The binder, an antibody Fv, covers a largely helical surface of a MafI family immunity protein from Microbulbifer. Charged residues lie along one side, small and hydrophobic ones fill the middle, and loops flank the site. All structures and binding effects here are model predictions, not experimental findings.

Target: MSTINMEYLIKEGRELLQNLEDLASSYHVKSDMHEKLSWETVGIGGMLSQLVSGSELTYSLISSNLEKEWGQELVDSHPDLFKRVYRFRDAYYRAKNT

Starting design: VH: DVQLKQSGPGLVQPSQSLSITCTVSGFSETIVYDHWVRQSPGKGLEWLGVILSYGSVVYNAAFISRLTISKDNSKSQVFFKMNSLQANDTGIYYCGRNDVDDGKDYWGQGTSVTVSS VL: DIQMTQTTSSLSASLGDRVTISCRASQDVKNNVNWYQQKPDGTVKLLIYYTSNLQSGVPSRFSGSGSGTDYSLTISNLEQEDIATYFCQQLVSKPFTFGGGTKLEIK

Structure prediction before any mutation:
């Protein structure tokens, strides 16, 4: 099993934060879509903060079903971004459990 | 050192709007989240919302209908506007900055707001 | 909403004492707990993040511990400057709720 490349994971996390906020800005600031994307950004930020600082990886997401958190409309509209977020969270949890 | 300085009026008439500007100085480029919190005699500390690095906002649902948080990164300023103030909105309003890279946060000095009846 | 409860609203202690301030969450917050100090002049600063991590510039006599629903802040060797109100906060789900605060006084 390959060792998780922490430098790559941190770089991906930073890009995801920017991409999620960019997408959120295309929706009205008080819309459901904007809130969902902004909330995802907060979650990724928490995970990234621990990765960058070298802190104990203790971040635990409330939901185990990312598709449900996003809702089908958002997933269908942005499947590639959804997949990147899913992979980042999965990689974080693999690093946490090592 | 990072410093957050708040400005805004201390006395507000009922049903009017409150505007507070939080100006950040002594700072490097990083991913930051800026929170707003208030302290009132009846409710203690309440989290009101957070604005993210590029302007996205997550609000406390109890305030979303009358609260707008925005920012101007070129001026290092975060803006708070709350409409329709009532007597129970009297309190101290704080801005705070969380640095995502290291988990550190910093607080403004607070803005004391009195809503006269 | 997750409730954060600090059952002790006021605490008196002597200089040099070790005090512990407790905070209980209404559900598991998975160590996502911060502790804040509010001085009498209203100044607020972060002391502890993620249960036990000391914020830069905070004296080492402050420490945090806990898990699940039960968390605590400990101040060893109490000093005059520690007169303040101490708040816990959960950061696992919005709204990010605070405890009611524990006011620390020096006898």
């Amino acid at each position: 099993m390959s060792t998780i490349n922490m430098e790559y994971l941190i770089k991906e996390g930073r890009e995801l934060l920017q991409n999620l906020e960019d997408l959120a800005s295309s929706y009205h600031v008080k819309s459901d879509m904007h809130e969902k994307l902004s909330w995802e950004t907060v979650g990724i930020g928490g995970m990234l903060s621990q990765l960058v600082s070298g802190s104990e990886l203790t971040y635990s997401l409330i939901s185990s079903n990312l598709e449900k958190e996003w809702g089908q409309e958002l997933v269908d509209s942005h499947p590639d971004l959804f997949k990147r977020v899913y992979r980042f969270r999965d990689a974080y949890y693999r690093a946490k459990n090592t | 050192d990072v410093q957050l300085k708040q400005s805004g009026p201390g006395l507000v008439q009922p049903s009017q709007s409150l505007s507070i500007t939080c100006t950040v100085s002594g700072f490097s480029e990083t991913i930051v989240y800026d929170h707003w919190v208030r302290q009132s005699p009846g409710k203690g500390l309440e989290w009101l919302g957070v604005i993210l690095s590029y302007g996205s906002v997550v609000y406390n649902a109890a305030f979303i209908s009358r609260l707008t948080i925005s920012k101007d990164n070129s001026k290092s300023q975060v803006f708070f506007k709350m409409n329709s103030l009532q007597a129970n909105d009297t309190g101290i309003y704080y801005c705070g900055r969380n640095d995502v890279d290291d988990g550190k946060d910093y607080w403004g000095q607070g803005t004391s707001v009195t809503v006269s009846s | 909403d997750i409730q954060m409860t600090q059952t002790t609203s006021s605490l008196s202690a002597s200089l040099g004492d070790r005090v512990t301030i407790s905070c209980r969450a209404s559900q598991d917050v998975k160590n996502n707990v911060n502790w804040y100090q509010q001085k009498p002049d209203g100044t607020v600063k972060l002391l502890i993040y993620y249960t036990s991590n000391l914020q830069s510039g905070v004296p080492s006599r402050f420490s945090g511990s806990g898990s699940g629903t039960d968390y605590s802040l400990t101040i060893s060797n109490l000093e005059q400057e520690d007169i303040a109100t101490y708040f816990c906060q959960q950061l696992v789900s919005k709204p990010f709720t605070f405890g009611g605060g524990t006011k620390l006084e020096i006898k």

Numbering is sequential along each chain. Binder residues are marked VH or VL, and unmarked residues are the target's. Each mutant is built from and compared with the incumbent, the best design so far.

## Mutant 1

Predicted affinity after VH L52->N/S56->H/V57->T/VL K94->H stands far below the incumbent's. No reliable complex emerges. In the incumbent, VH L52 rests against E21, S38, T41 and V42, VH S56 hydrogen-bonds to E21, VH V57 contacts V29 and H34, and VL K94 forms a salt bridge with E35. Any of these could be disturbed.

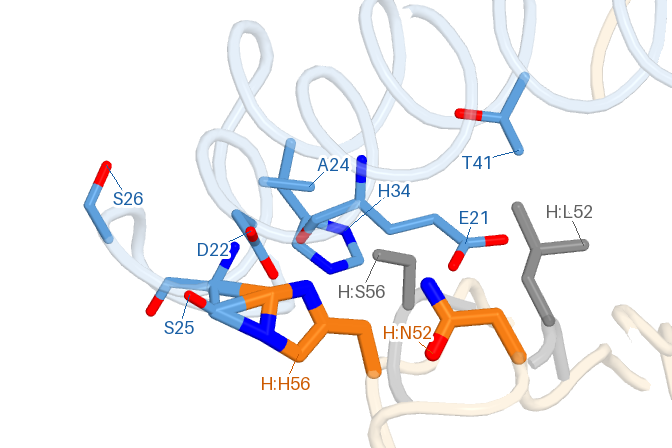
VH S56->H/L52->N near E21, H34 and T41, with old side chains gray, new ones orange and target residues blue. Only one of the repeated predictions is pictured each time, with dashes for its possible hydrogen bonds; a bond that most other predictions lack is treated as absent in the text.

## Mutant 2

For VH L52->F/Y54->M/V57->A, predicted binding moves sharply downward. The model cannot place this mutant with certainty. Phenylalanine may crowd the space beside T41 and V42, methionine replaces a ring lying against Q18 and E21, and alanine offers V29 less surface.

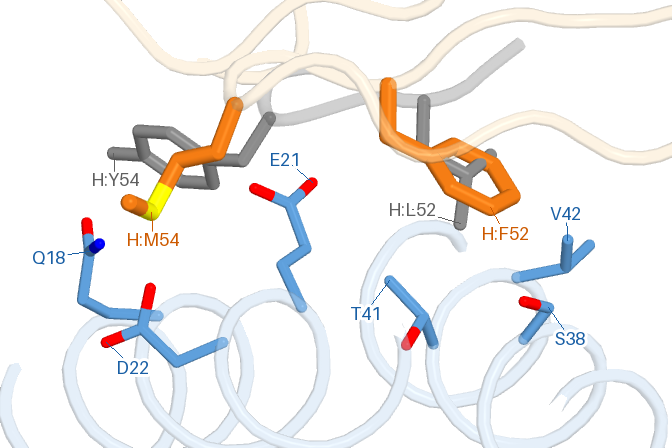
VH L52->F/Y54->M beside Q18, E21, T41 and V42.

## Mutant 3

The computed effect of VH I31->R/Y54->H/S56->T/Y59->L on binding is strongly detrimental. Its position on the target is uncertain. Arginine puts a charge where isoleucine met the hydrophobic L17, while the other mutations alter residues touching E21 and K30. Their effects cannot be separated.

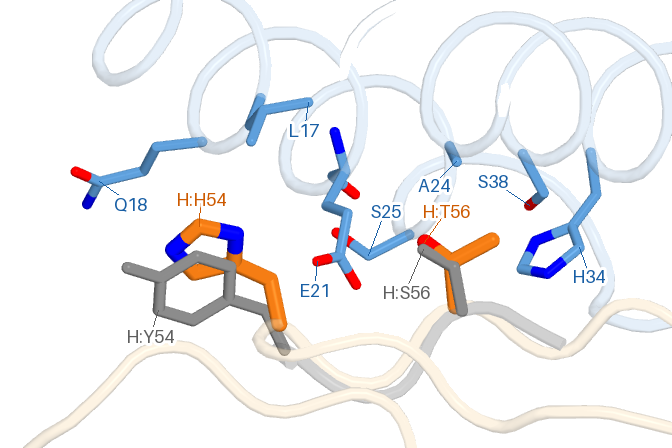
VH S56->T/Y54->H near Q18 and E21, overlaid on the incumbent's pose.

## Mutant 4

The modelled interaction made by VH V100->K/VL Y50->K/S93->N loses much strength against the incumbent. No dependable arrangement is found. Both VL positions were peripheral, but VH V100 sat against S49 and bonded to it through the backbone. A lysine charge may be poorly accommodated on that uncharged patch.

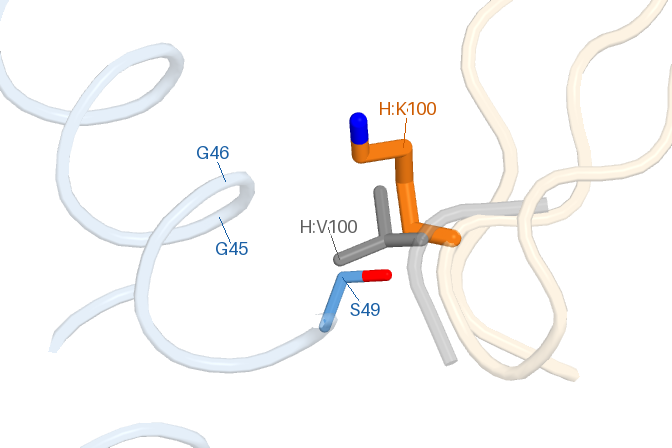
VH V100->K beside G45, G46 and S49.

## Mutant 5

Under VH L52->S/G55->R/D101->T, interaction with the target is predicted to be disfavored. VH S52 only grazes E21, giving up leucine's broad packing, and VH T101 loses the salt bridge to R14. Backbone hydrogen bonds from VH S53, Y54 and position 55 to E21 disappear. New packing by VH Y33 on T41 and VH S56 on S38 apparently cannot compensate.

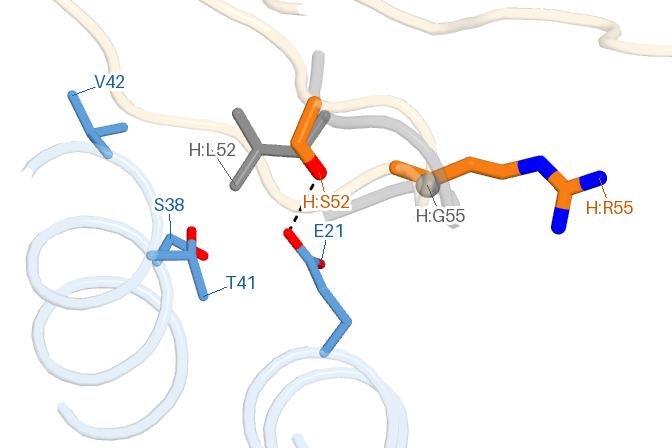
VH L52->S/G55->R near E21, S38, T41 and V42.

## Mutant 6

Predicted affinity after VH V100->I/VL K30->S/N53->S/L91->F stands above the incumbent's. The longer VH I100 reaches G45 and L48 as well as S49, and VL F91 meets Y59 where leucine had no stable partner. Both new serines make only glancing contact. Added hydrophobic packing plausibly helps, although no mutation is isolated. All four carry forward.

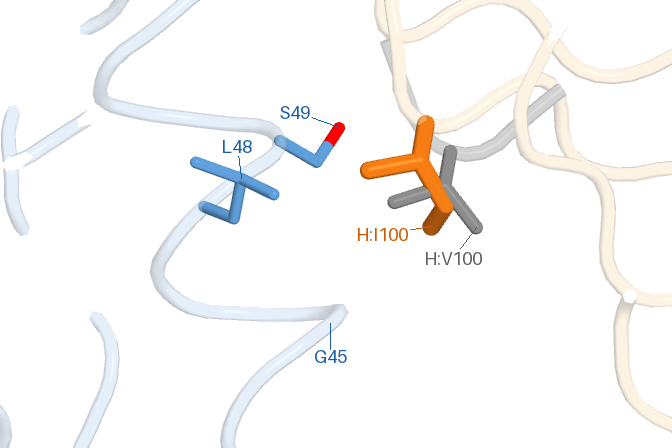
VH V100->I beside G45, L48 and S49.

## Mutant 7

For VH G103->Q, predicted binding shows essentially no movement. Glycine only brushed S49, whereas glutamine lies against S49 and S53 and hydrogen-bonds to both. Meanwhile, VH I100 loses G45, VL F91 loses Y59, and VL N32 loses a hydrogen bond to the S60 backbone. Gains and losses may cancel, and the incumbent stays.

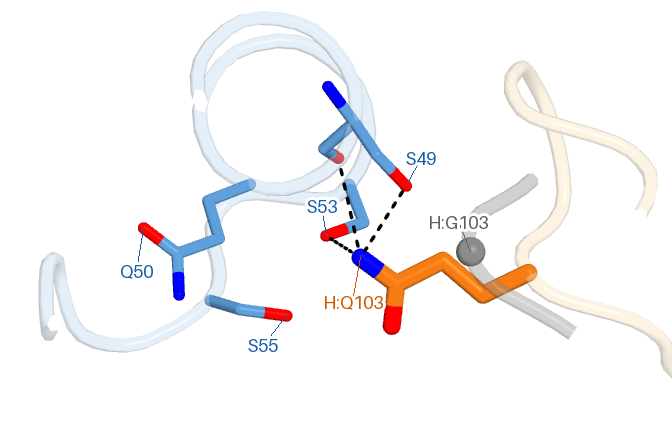
VH G103->Q beside S49 and S53.

## Mutant 8

The computed effect of VH V50->A/I100->S/D102->I/VL F96->K on binding is severely detrimental. The complex is not reliably modelled. VH V50 and D102 had little contact with the target. Likelier causes are serine replacing the isoleucine against G45, L48 and S49, and lysine replacing the aromatic ring against W39.

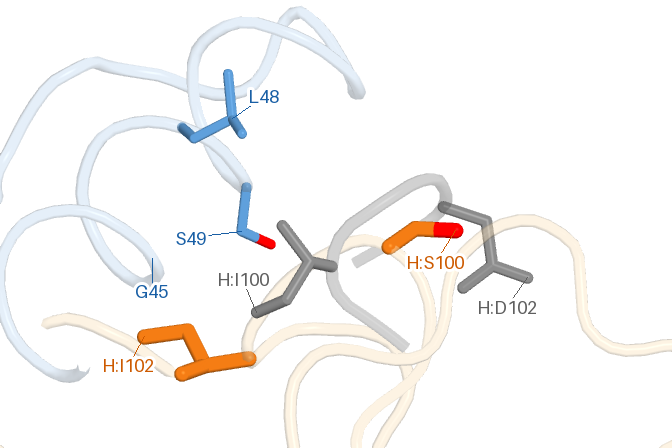
VH I100->S/D102->I with G45, L48 and S49, overlaid on the incumbent's pose.

## Mutant 9

The modelled interaction made by VH Y54->R gains strength over the incumbent. Arginine keeps tyrosine's packing on Q18 and E21 and its backbone hydrogen bond to E21, and adds a salt bridge to D22. A long, positive side chain suits this acidic spot, apparently outweighing lost contacts of VL N32 with S60 and VL F91 with Y59. The mutation carries forward.

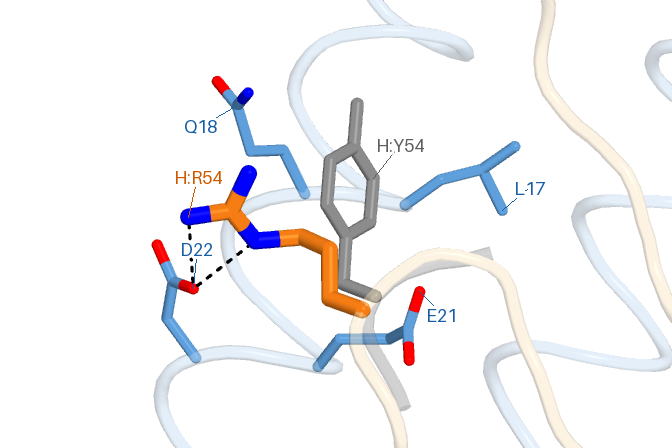
VH Y54->R beside Q18, E21 and D22.

## Mutant 10

Under VH Y33->L, interaction with the target is predicted to be heavily disfavored. Tyrosine hydrogen-bonds to the T41 backbone and lies against G45. Leucine, shorter and without a hydroxyl, merely skims V42. This lone mutation suggests that hydrophobicity is insufficient here without tyrosine's reach and hydrogen bonding.

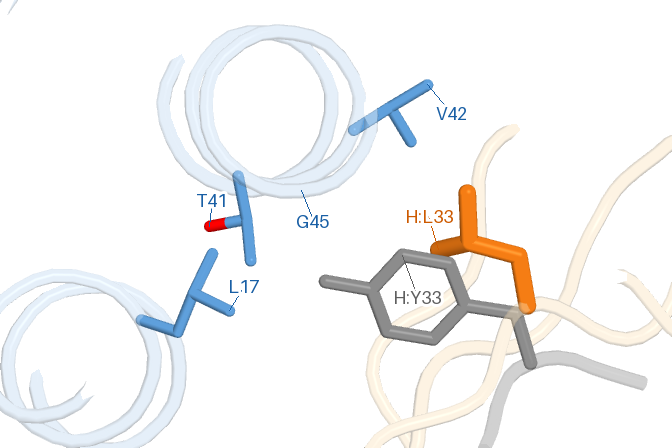
VH Y33->L near T41, V42 and G45.

## Mutant 11

Predicted affinity after VH R54->H/VL S30->N/N32->Y stands far below the incumbent's. Histidine retains the E21 contacts and hydrogen-bonds to Q18, but loses the D22 salt bridge. VL N30 drops a hydrogen bond to S60, while VL Y32 trades one to T58 for contacts with Y59 and S60. The lost charge pair probably contributes, though the contacts do not fully explain so large a decline.

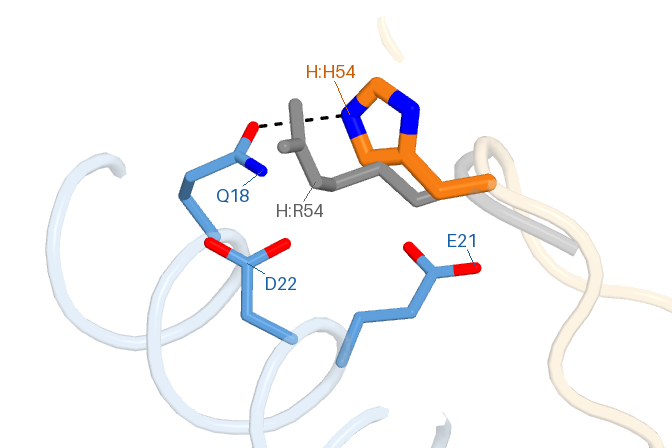
VH R54->H beside Q18, E21 and D22.

## Mutant 12

For VH Y33->K/S56->Y/V58->I, predicted binding moves steeply downward. No trustworthy placement results. The tyrosine bonded to T41 is removed again, a bulky ring replaces the small serine at E21, and a larger residue must fit against S38 and W39. Given mutant 10, losing VH Y33 could be enough.

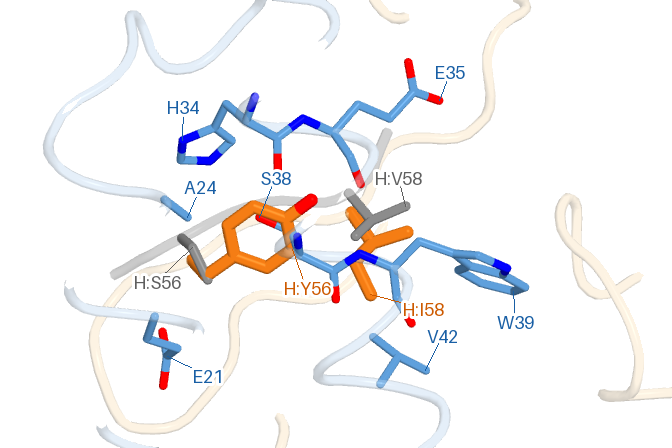
VH S56->Y/V58->I near E21, S38 and W39, overlaid on the incumbent's pose.

## Mutant 13

The computed effect of VH S56->T/VL S30->K/F91->N/F96->I on binding is strongly detrimental. Threonine preserves the E21 hydrogen bonds, VL I96 still meets W39, and VL N91 scarcely engages it. VL K30 loses the S60 hydrogen bond, VH L52 loses S38, and packing around V29 and K30 rearranges. These modest shifts leave the size of the decline unexplained.

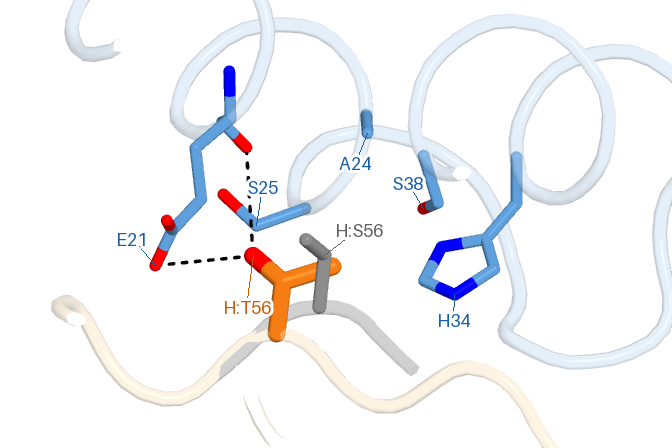
VH S56->T near E21, H34 and S38.

## Mutant 14

The modelled interaction made by VH L52->E/S56->A/VL Y50->L loses much strength against the incumbent. VH E52 hydrogen-bonds to T41 but brings a negative charge close to E21. The E21 hydrogen bonds from VH positions 53, 55 and 56 vanish, suggesting that repulsion and the missing serine hydroxyl unsettle the loop. VL L50 keeps Q50 and adds Y59, and there is new packing on T41 and V42, without apparent rescue.

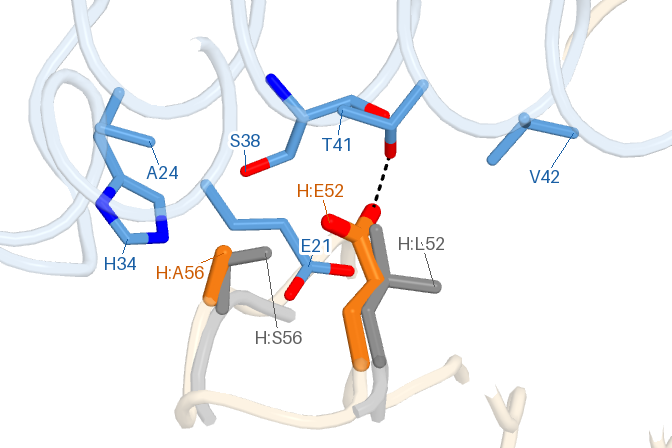
VH L52->E/S56->A near E21, S38 and T41.

## Mutant 15

Under VH R54->F/V58->T/I100->V/VL F91->L, interaction with the target is predicted to be greatly disfavored. The binding geometry is unresolved. Phenylalanine cannot pair with D22, and threonine adds polarity against W39. The other two mutations restore starting residues, shortening the side chain at G45 and L48 and replacing a ring that no longer held a stable contact.

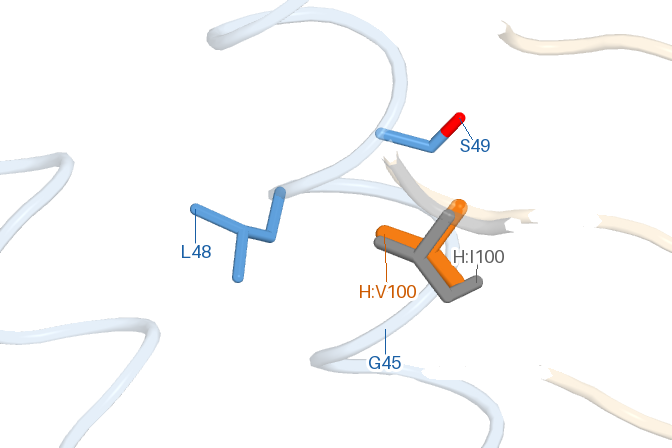
VH I100->V beside G45, L48 and S49.

## Mutant 16

Predicted affinity after VH Y33->E/S56->T/I100->T/D101->S stands far below the incumbent's. The model settles on no clear complex. Besides altering the serine at E21, the mutations remove the tyrosine at T41, the isoleucine at L48 and the charge facing R14. Several anchors are probably weakened together.

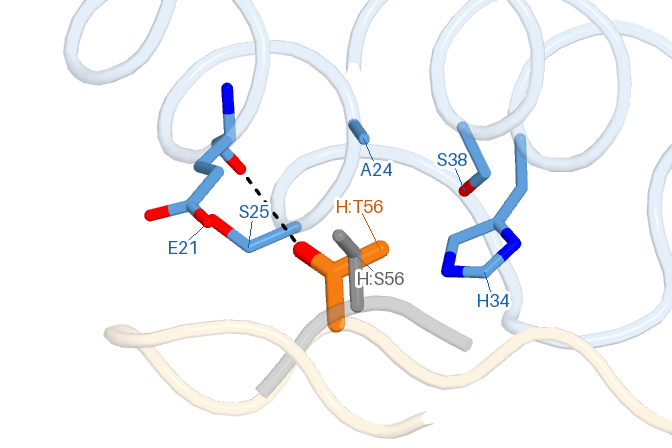
VH S56->T near E21, A24 and H34.

## Mutant 17

For VH D101->E/G103->Q/VL V92->Y, predicted binding moves upward. Glutamate maintains the R14 salt bridge, glutamine hydrogen-bonds to S49 and rests on S53, and VL Y92 packs against I62, which valine no longer reached. VH I100 loses L48. Since VH G103->Q alone was neutral on an earlier incumbent, the benefit may depend on its companions or the changed background. All three carry forward.

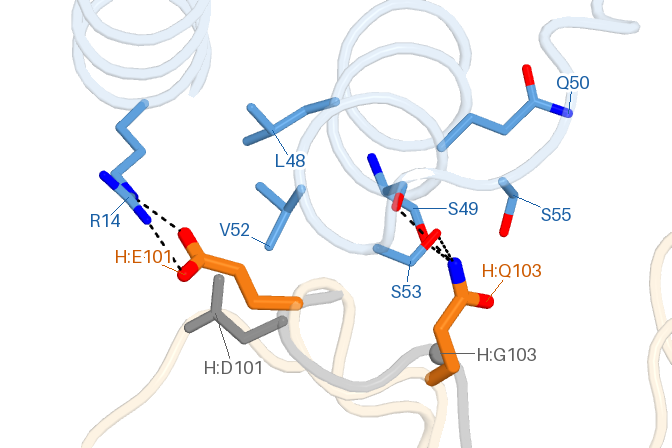
VH D101->E/G103->Q near R14, S49 and S53.

## The final design and the target's preferences

Mutant 17 is the best design overall, with a confidently modelled interface and predicted binding far stronger than at the start. It carries VH Y54->R/V100->I/D101->E/G103->Q/VL K30->S/N53->S/L91->F/V92->Y.

Final design: VH: DVQLKQSGPGLVQPSQSLSITCTVSGFSETIVYDHWVRQSPGKGLEWLGVILSRGSVVYNAAFISRLTISKDNSKSQVFFKMNSLQANDTGIYYCGRNDIEDQKDYWGQGTSVTVSS VL: DIQMTQTTSSLSASLGDRVTISCRASQDVSNNVNWYQQKPDGTVKLLIYYTSSLQSGVPSRFSGSGSGTDYSLTISNLEQEDIATYFCQQFYSKPFTFGGGTKLEIK

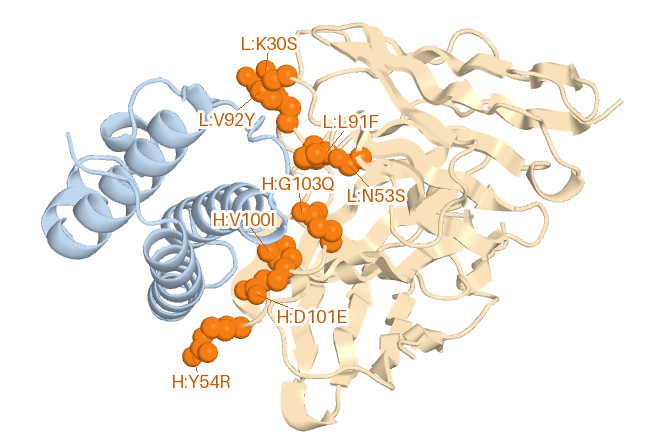
The final complex, with the target pale blue, the binder pale orange and side chains that differ from the start as orange spheres.

The predictions favor a CDR-H2 loop that surrounds E21 with backbone hydrogen bonds from VH positions 53 to 56, supported by leucine at VH 52 and serine at VH 56. Single mutations give the clearest evidence: tyrosine at VH 33 to reach the T41 backbone, and arginine at VH 54 to pair with D22.

Evidence from combined mutations points to isoleucine at VH 100 against G45 and S49, and an acidic residue at VH 101 facing R14. The favored design also keeps VL K94 opposite E35, covers W39 with VH V58 and VL F96, and meets L17 and I62 with VH I31 and VL Y92.

The predictions discourage replacing VH Y33, placing a negative charge beside E21, and putting polar or charged residues at the hydrophobic contacts. Extra hydrogen bonds alone bring no assured gain in predicted binding, particularly when existing contacts are lost.